# Pairing a strand and covering a helix on YqaH

An exposed strand edge needs backbone hydrogen bonds, while a greasy helix face needs side chains that fit against it. This site on a YqaH family protein from Bacillus presented both to a 74-residue minibinder, amid a scattering of lysines and arginines. All the complexes here were modelled, and every binding outcome is a prediction drawn from them.

Target sequence: MNQSVLNKICVIREDIPRVVILMKNIEFFMENLQKFYELGKFEEVTILAANIKTYSEELTRLNNKGRLYEIAKEMQSRDIKLSVVKRMIKERDN

Starting binder: EEEEEVELIIDKKNSNKLAKRLMKRLKKEVGKNPDAEVEEDEEYLTIRSDLDELAKILEKVWKEVKEEEEEEEE

The two are predicted to dock like this:
Amino acid sequence: MNQSVLNKICVIREDIPRVVILMKNIEFFMENLQKFYELGKFEEVTILAANIKTYSEELTRLNNKGRLYEIAKEMQSRDIKLSVVKRMIKERDN
Amino acid sequence: EEEEEVELIIDKKNSNKLAKRLMKRLKKEVGKNPDAEVEEDEEYLTIRSDLDELAKILEKVWKEVKEEEEEEEE
């Protein structure tokens, strides 16, 4: 089940465990969302929808990261000399 | 969520035709994008943006470069 979705997104190896966790949580939230909707518990539905949104946004970021690295690898395979470097942004904690 | 910036750094020395085409299109695409920056000197072209934006830029530009290469082969 989760394997078919994993095959449709591009995720670096280090992120796979996190992706699996996010997917399992979203599936759990979707099942409970349906149950709470059928019970007329709309506040609980709202909470679950917000959680699904948050986890889906993280999945999207992890997928974009995977696509970025795959494209960079493809460019490197065509003998383009490049690097992808994370830049530390100054953190202002408040 | 915390903002994270990434840099794509392309070495200009001994760059092949494909790399030169890539750099030309990257500068054009970044130039019309207020959320990305480009820096260039004699050795490097550097594109700076957040990760999601860089992925979108590269996806578009790399596709265009590959399509252009195929068309020129007749």
């Amino acid at each position: 089940m989760n394997q078919s979705v994993l095959n449709k997104i591009c995720v670096i190896r280090e992120d796979i465990p996190r992706v699996v966790i996010l997917m399992k949580n979203i599936e759990f939230f979707m099942e409970n969302l349906q149950k709470f909707y059928e019970l007329g518990k709309f506040e609980e539905v709202t909470i679950l929808a917000a959680n699904i949104k948050t986890y889906s946004e993280e999945l999207t970021r992890l997928n974009n990261k995977g696509r970025l690295y795959e494209i960079a690898k493809e460019m490197q395979s065509r003998d383009i000399k490049l690097s992808v470097v994370k830049r530390m942004i100054k953190e202002r904690d408040n | 969520e915390e903002e994270e910036e990434v840099e794509l750094i392309i070495d200009k020395k001994n760059s092949n035709k494909l790399a030169k085409r890539l750099m030309k299109r990257l500068k054009k695409e970044v130039g019309k994008n207020p959320d990305a920056e480009v820096e260039e000197d004699e050795e490097y072209l550097t594109i700076r943006s957040d990760l999601d934006e860089l992925a979108k830029i590269l996806e578009k530009v790399w596709k265009e470069v590959k399509e252009e290469e195929e068309e020129e082969e007749e």

At the start, the binder's first strand paired with the target's backbone from Lys81 to Arg87. Its first helix covered target Ile80, and its second ran along the target helix from Asn64 to Arg78. Each trial made swaps in the reference, meaning the best binder so far, which was initially this design.

## Trial 1: Glu1Ser and Val6Met

With Glu1Ser and Val6Met, predicted affinity rose above that of the reference. Position 1, at the binder's tip, made no lasting contact either way. On the first strand, Val6 had only grazed target Val85 and Lys86, whereas the longer Met6 settled against Lys86. That extra reach may have helped, though the swaps were not tested separately. Both were carried forward.

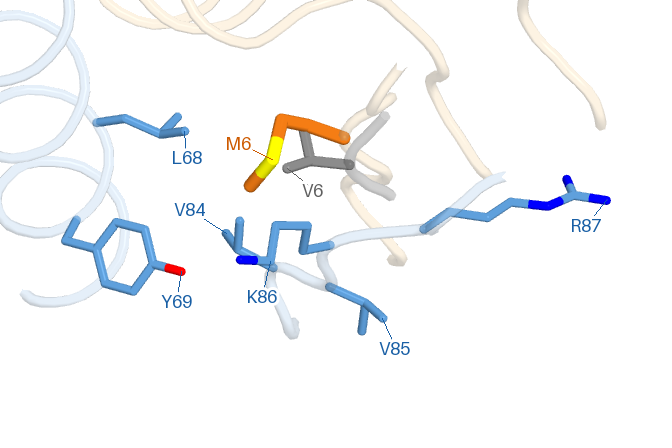
Val6Met near target Val85 and Lys86, with the old side chain gray, the new one orange and target residues blue. Each close-up shows one of several predicted models, with close polar atoms joined by dashes; the text counts only contacts that most of the models share.

## Trial 2: Met6Val and Asp52Ser

Under Met6Val and Asp52Ser, modelled binding was about the same, so the reference stayed. Valine again only skimmed the target strand. On the second helix, Ser52 kept the hydrogen bond to target Asn64 and nestled against it, while binder Glu5 gained a salt bridge to target Arg87. These gains may have offset the lost methionine, or methionine may have mattered less than it seemed.

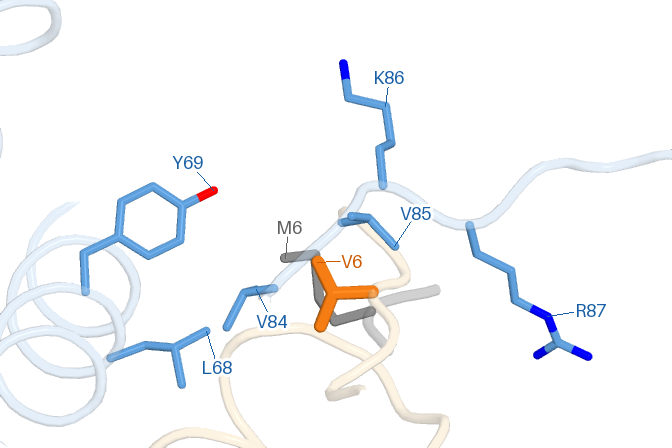
Met6Val beside target Val84, Val85, Lys86 and Arg87.

## Trial 3: Glu3Gln and Glu4Asp

Glu3Gln and Glu4Asp did not appreciably alter the binder's computed affinity, and neither was kept. Loop position 3 remained on the fringe of target Arg87 and Ile89. At the start of the strand, Glu4 had leaned against target Lys86, and Asp4 formed a salt bridge with it. Exposed charge pairs compete with water, which may explain the lack of benefit.

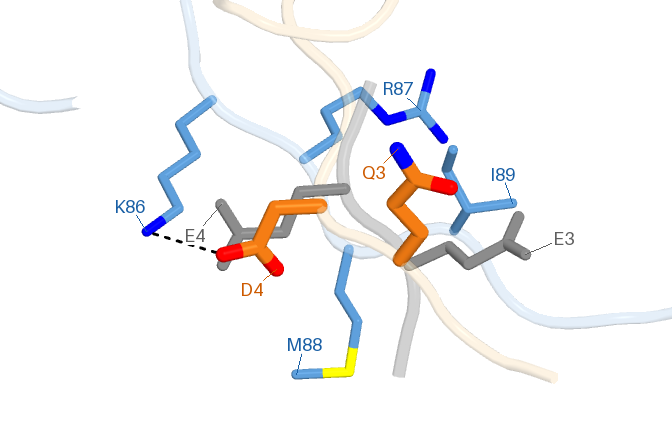
Glu3Gln and Glu4Asp near target Lys86, Arg87 and Ile89.

## Trial 4: Met6Tyr and Ala55Ser

Met6Tyr and Ala55Ser were expected to leave the complex about as strong as before. Tyr6 retained methionine's contact with target Lys86 and added Val84. On the second helix, Ser55 sat against target Asn64 as alanine had, and hydrogen-bonded to its backbone. Burying a hydroxyl costs it its water partners, so the new bond may only have broken even. The reference stood.

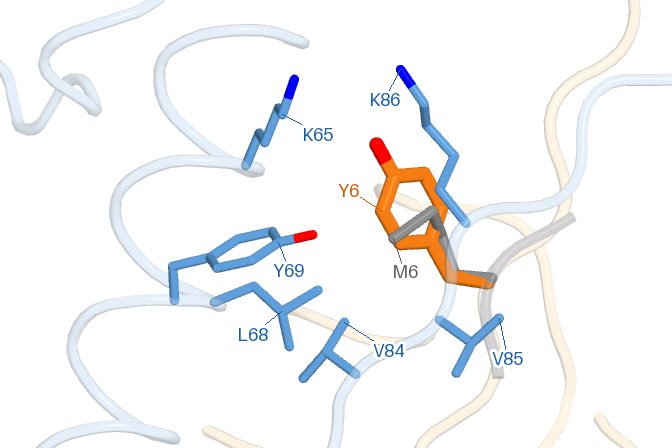
Met6Tyr among target Leu68, Tyr69, Val84 and Lys86.

## Trial 5: Leu58Tyr and Lys66Tyr

Modelling Leu58Tyr and Lys66Tyr suggested far poorer binding, and the pair was dropped. Leu58, midway along the second helix, had nested among target Leu68, Ile71 and Met75. Tyrosine also reached Ala72, but brought a rigid ring and a hydroxyl into a greasy patch.

Further along, Tyr66 traded lysine's salt bridge with target Glu74 for a hydrogen bond and packing with Arg78, and binder Glu69 lost its own bridge to that arginine. Crowding, lost charge pairs or both could have been responsible.

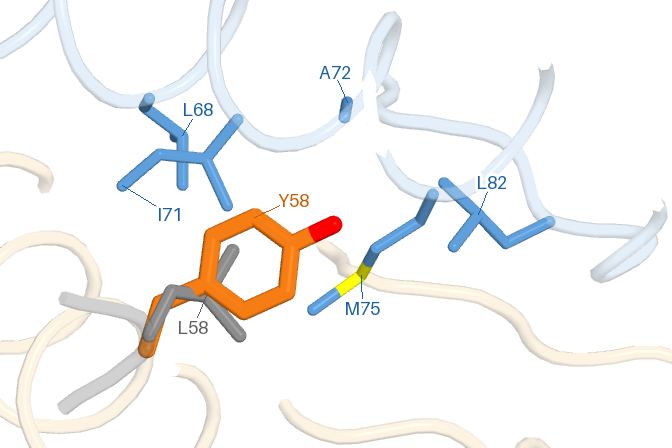
Leu58Tyr among target Leu68, Ile71, Ala72 and Met75.

## Trial 6: Leu51Val and Asp52Asn

With Leu51Val and Asp52Asn, computed affinity climbed past the reference, and both swaps were adopted. At the start of the second helix, Leu51 had rested on target Lys65, while Val51 met both Lys65 and Arg61. Asn52 preserved the hydrogen bond to target Asn64 without a charge. Binder Met6 also gained contact with target Leu68, hinting at a snugger fit, though neither swap can take sole credit.

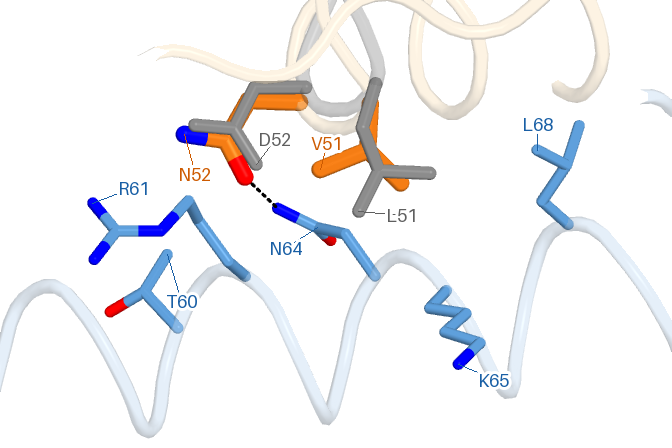
Leu51Val and Asp52Asn facing target Arg61, Asn64 and Lys65.

## Trial 7: Glu7Val and Leu58Tyr

Under Glu7Val and Leu58Tyr, predicted binding was worse, so the reference held. On the strand, Val7 kept the backbone bond to target Val85 and the contact with Arg87, and added packing against Val85. Tyr58 extended beyond leucine's partners to target Ala72 and Leu82. Both designs containing this tyrosine lost ground despite its wider reach, suggesting a poor fit, although it was never tried alone.

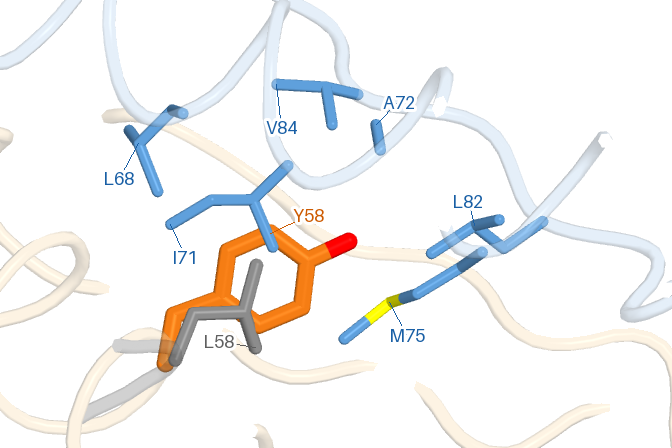
Leu58Tyr near target Leu68, Ile71, Ala72, Met75 and Leu82.

## Trial 8: Glu7Asp and Ala55Tyr

Glu7Asp and Ala55Tyr made little difference to the binder's modelled affinity and were set aside. The shorter Asp7 lost its packing against target Arg87 but retained the backbone bond to Val85. Tyr55 spread from target Asn64 across Arg67, Leu68 and Ile71, while binder Glu59 lost its hold on Arg67 and Ile71. The ring seems to have taken over a neighbor's surface for no net gain.

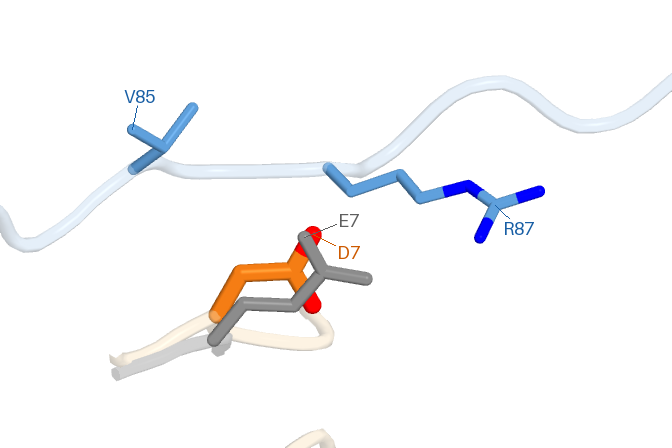
Glu7Asp beside target Val85 and Arg87.

## Trial 9: Val51Asp and Leu54Met

Val51Asp and Leu54Met were expected to weaken the complex, and neither was retained. Val51 had lain against target Arg61 and Lys65, but Asp51 only brushed them and formed no salt bridge. One helical turn along, Met54 met target Leu68 just as leucine had. The contacts point toward position 51, where the carbon stems of those basic residues apparently suited a nonpolar partner, but methionine may have contributed.

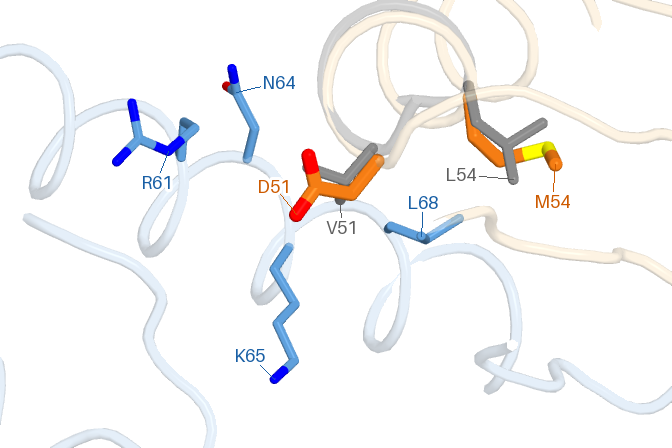
Val51Asp and Leu54Met near target Arg61, Lys65 and Leu68.

## Trial 10: Glu5Ile and Asn14Asp

Modelling Glu5Ile and Asn14Asp suggested essentially unchanged binding, leaving the reference in place. Ile5 preserved the backbone bond to target Arg87 and the contact with Ile89, consistent with the main chain doing the work here. Loop residue 14 went from no regular contact to a glancing one with target Lys81. Binder Ser1 gained a backbone bond to target Glu91, but binder Glu3 drew near that same negative charge.

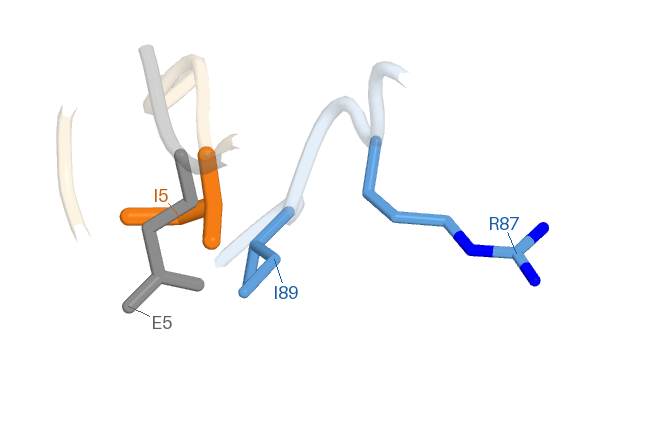
Glu5Ile beside target Arg87 and Ile89.

## Trial 11: Ala19Asn and Leu54Trp

With Ala19Asn and Leu54Trp, predicted affinity sank far below the reference, and both were discarded. On the first helix, Ala19 had sat against target Ile80, whereas the larger, polar Asn19 hardly met it. Trp54 still contacted target Leu68, with no new partner to show for its bulk. A polar group beside isoleucine or an oversized ring could each have spoiled the fit.

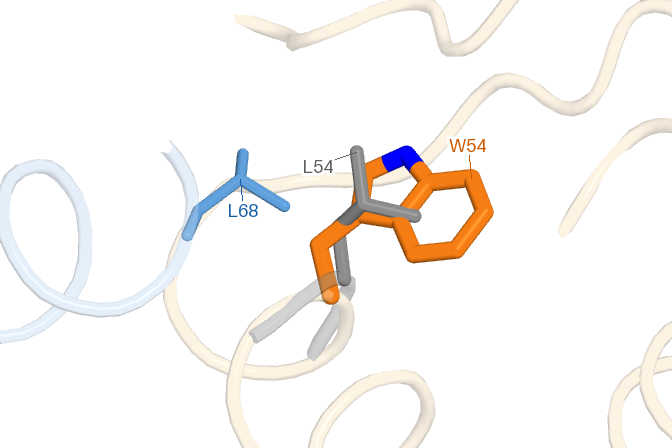
Leu54Trp next to target Leu68.

## Trial 12: Ser1Gln and Ile10Leu

Under Ser1Gln and Ile10Leu, computed binding was practically unaffected, and the reference remained. Either residue at the binder's tip made only passing contact with target Glu91. On the strand, Leu10 was as loosely associated with target Ile80, Lys81 and Leu82 as isoleucine had been. Both positions seemed too peripheral for these swaps to matter.

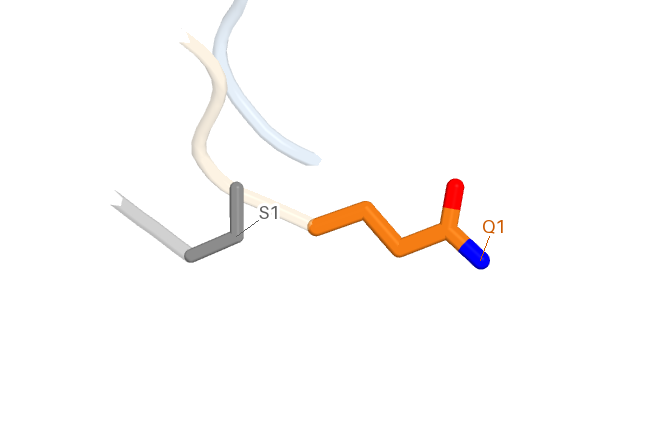
Ser1Gln, with the old binder laid onto the new pose and no target residue near enough to draw.

## Trial 13: Met6Phe and Asn16Glu

Met6Phe and Asn16Glu left the binder's predicted affinity roughly where it was, and neither went forward. Met6 by now touched target Leu68, Tyr69 and Lys86, and Phe6 kept these while adding Lys65. In the loop, Asn16 had hydrogen-bonded to the backbone of target Arg78 and Asp79, but glutamate, which lacks an amide donor, lost contact. The effects may have cancelled, or both may have been small.

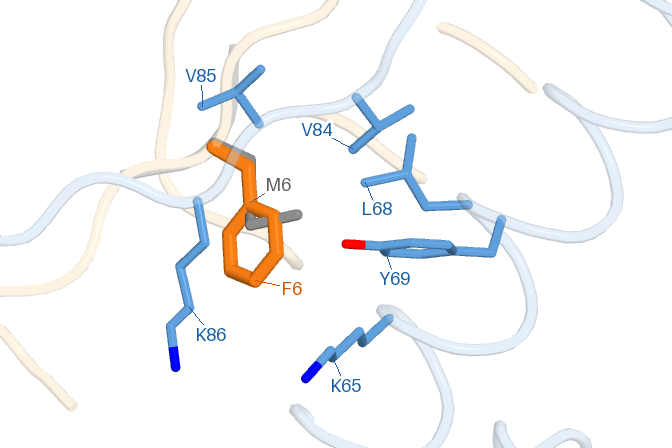
Met6Phe among target Lys65, Leu68, Tyr69 and Lys86.

## Trial 14: Leu22Val and Glu59Lys

Leu22Val and Glu59Lys were expected to leave the complex's strength much the same, so the reference was kept. On the first helix, the shorter Val22 held on to target Met75 but lost Ile80. Reversing the charge at position 59 removed the salt bridge to target Arg67 while preserving contact with Ile71. Apparently neither lost interaction was essential.

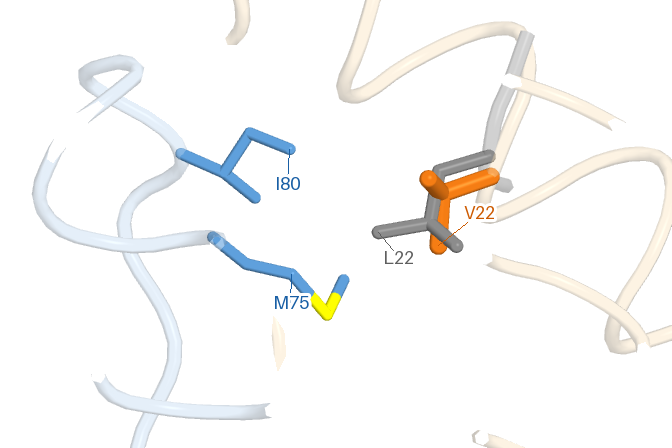
Leu22Val near target Met75 and Ile80.

## Trial 15: Asp11Phe and Leu18Val

Modelling Asp11Phe and Leu18Val suggested similar binding, and neither was adopted. Phe11 kept aspartate's backbone bond and packing with target Lys81, as suits a position that pairs through its main chain. On the first helix, Leu18 had covered target Arg78 and Ile80, but valine only grazed Ile80. Binder Leu58 also slipped off target Met75. The contacts do not explain why these losses cost so little.

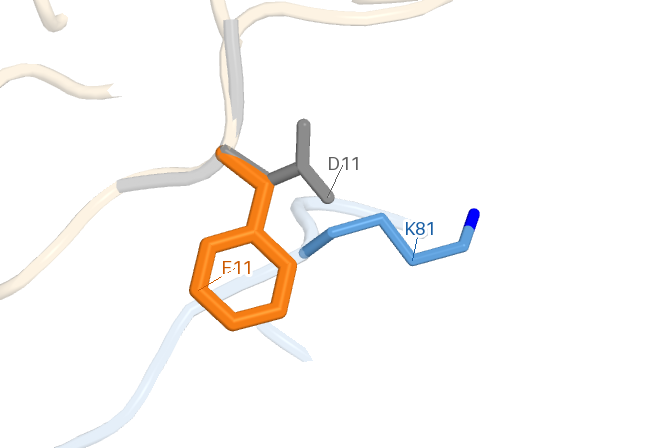
Asp11Phe beside target Lys81.

## Trial 16: Glu2Asn and Ile10Val

With Glu2Asn and Ile10Val, computed affinity stayed about level with the reference, which was retained. Glu2 had no consistent partner, and Asn2 merely brushed target Met88. Val10, like isoleucine, stayed at the margin of target Ile80, Lys81 and Leu82, so there was probably little to gain or lose.

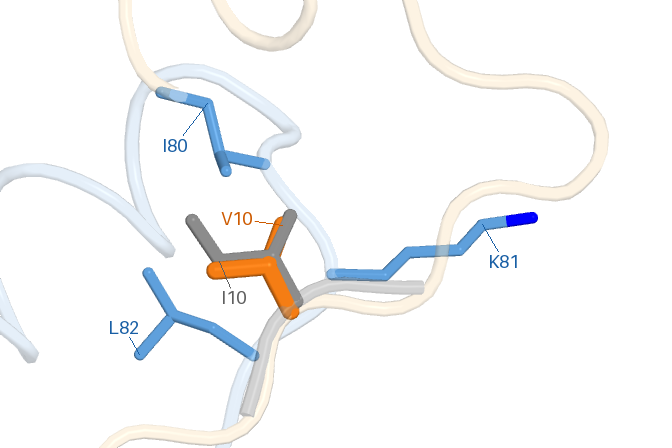
Ile10Val near target Ile80, Lys81 and Leu82.

## The best design and what the site asks for

The best design came from trial 6 and carried Glu1Ser, Val6Met, Leu51Val and Asp52Asn. It was predicted to bind better than the starting design, with a confidently modelled interface.

Final binder: SEEEEMELIIDKKNSNKLAKRLMKRLKKEVGKNPDAEVEEDEEYLTIRSDVNELAKILEKVWKEVKEEEEEEEE

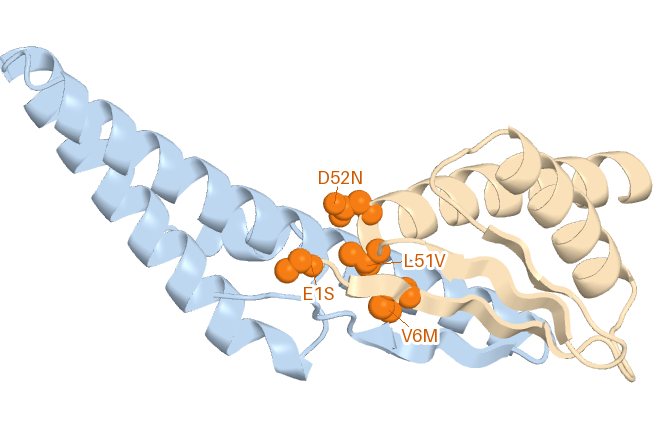
The final complex, with the target pale blue, the binder pale orange and side chains that differ from the start shown as orange spheres.

The predictions favor a strand whose positions 5, 7, 9 and 11 pair with target Arg87, Val85, Ser83 and Lys81. This backbone pairing survived varied side chains at 5, 7 and 11. Position 6 accommodated methionine or an aromatic ring, though valine was not clearly worse.

Against the target's Leu68, Ile71, Met75 and Ile80, they favor modest nonpolar side chains: alanine at binder position 19 and leucine at 54 and 58. Binder Trp62 also covered much of this patch but was never varied. Valine at 51 and a hydrogen-bonding residue at 52 suited target Arg61, Lys65 and Asn64. The bridge from binder Glu59 appeared dispensable, while those from Lys66 and Glu69 to target Glu74 and Arg78 seem worth keeping.

The predictions argue most consistently against tyrosine at 58. They also caution against asparagine at 19, aspartate at 51, tryptophan or methionine at 54, and tyrosine at 66, although each was tested only alongside another swap.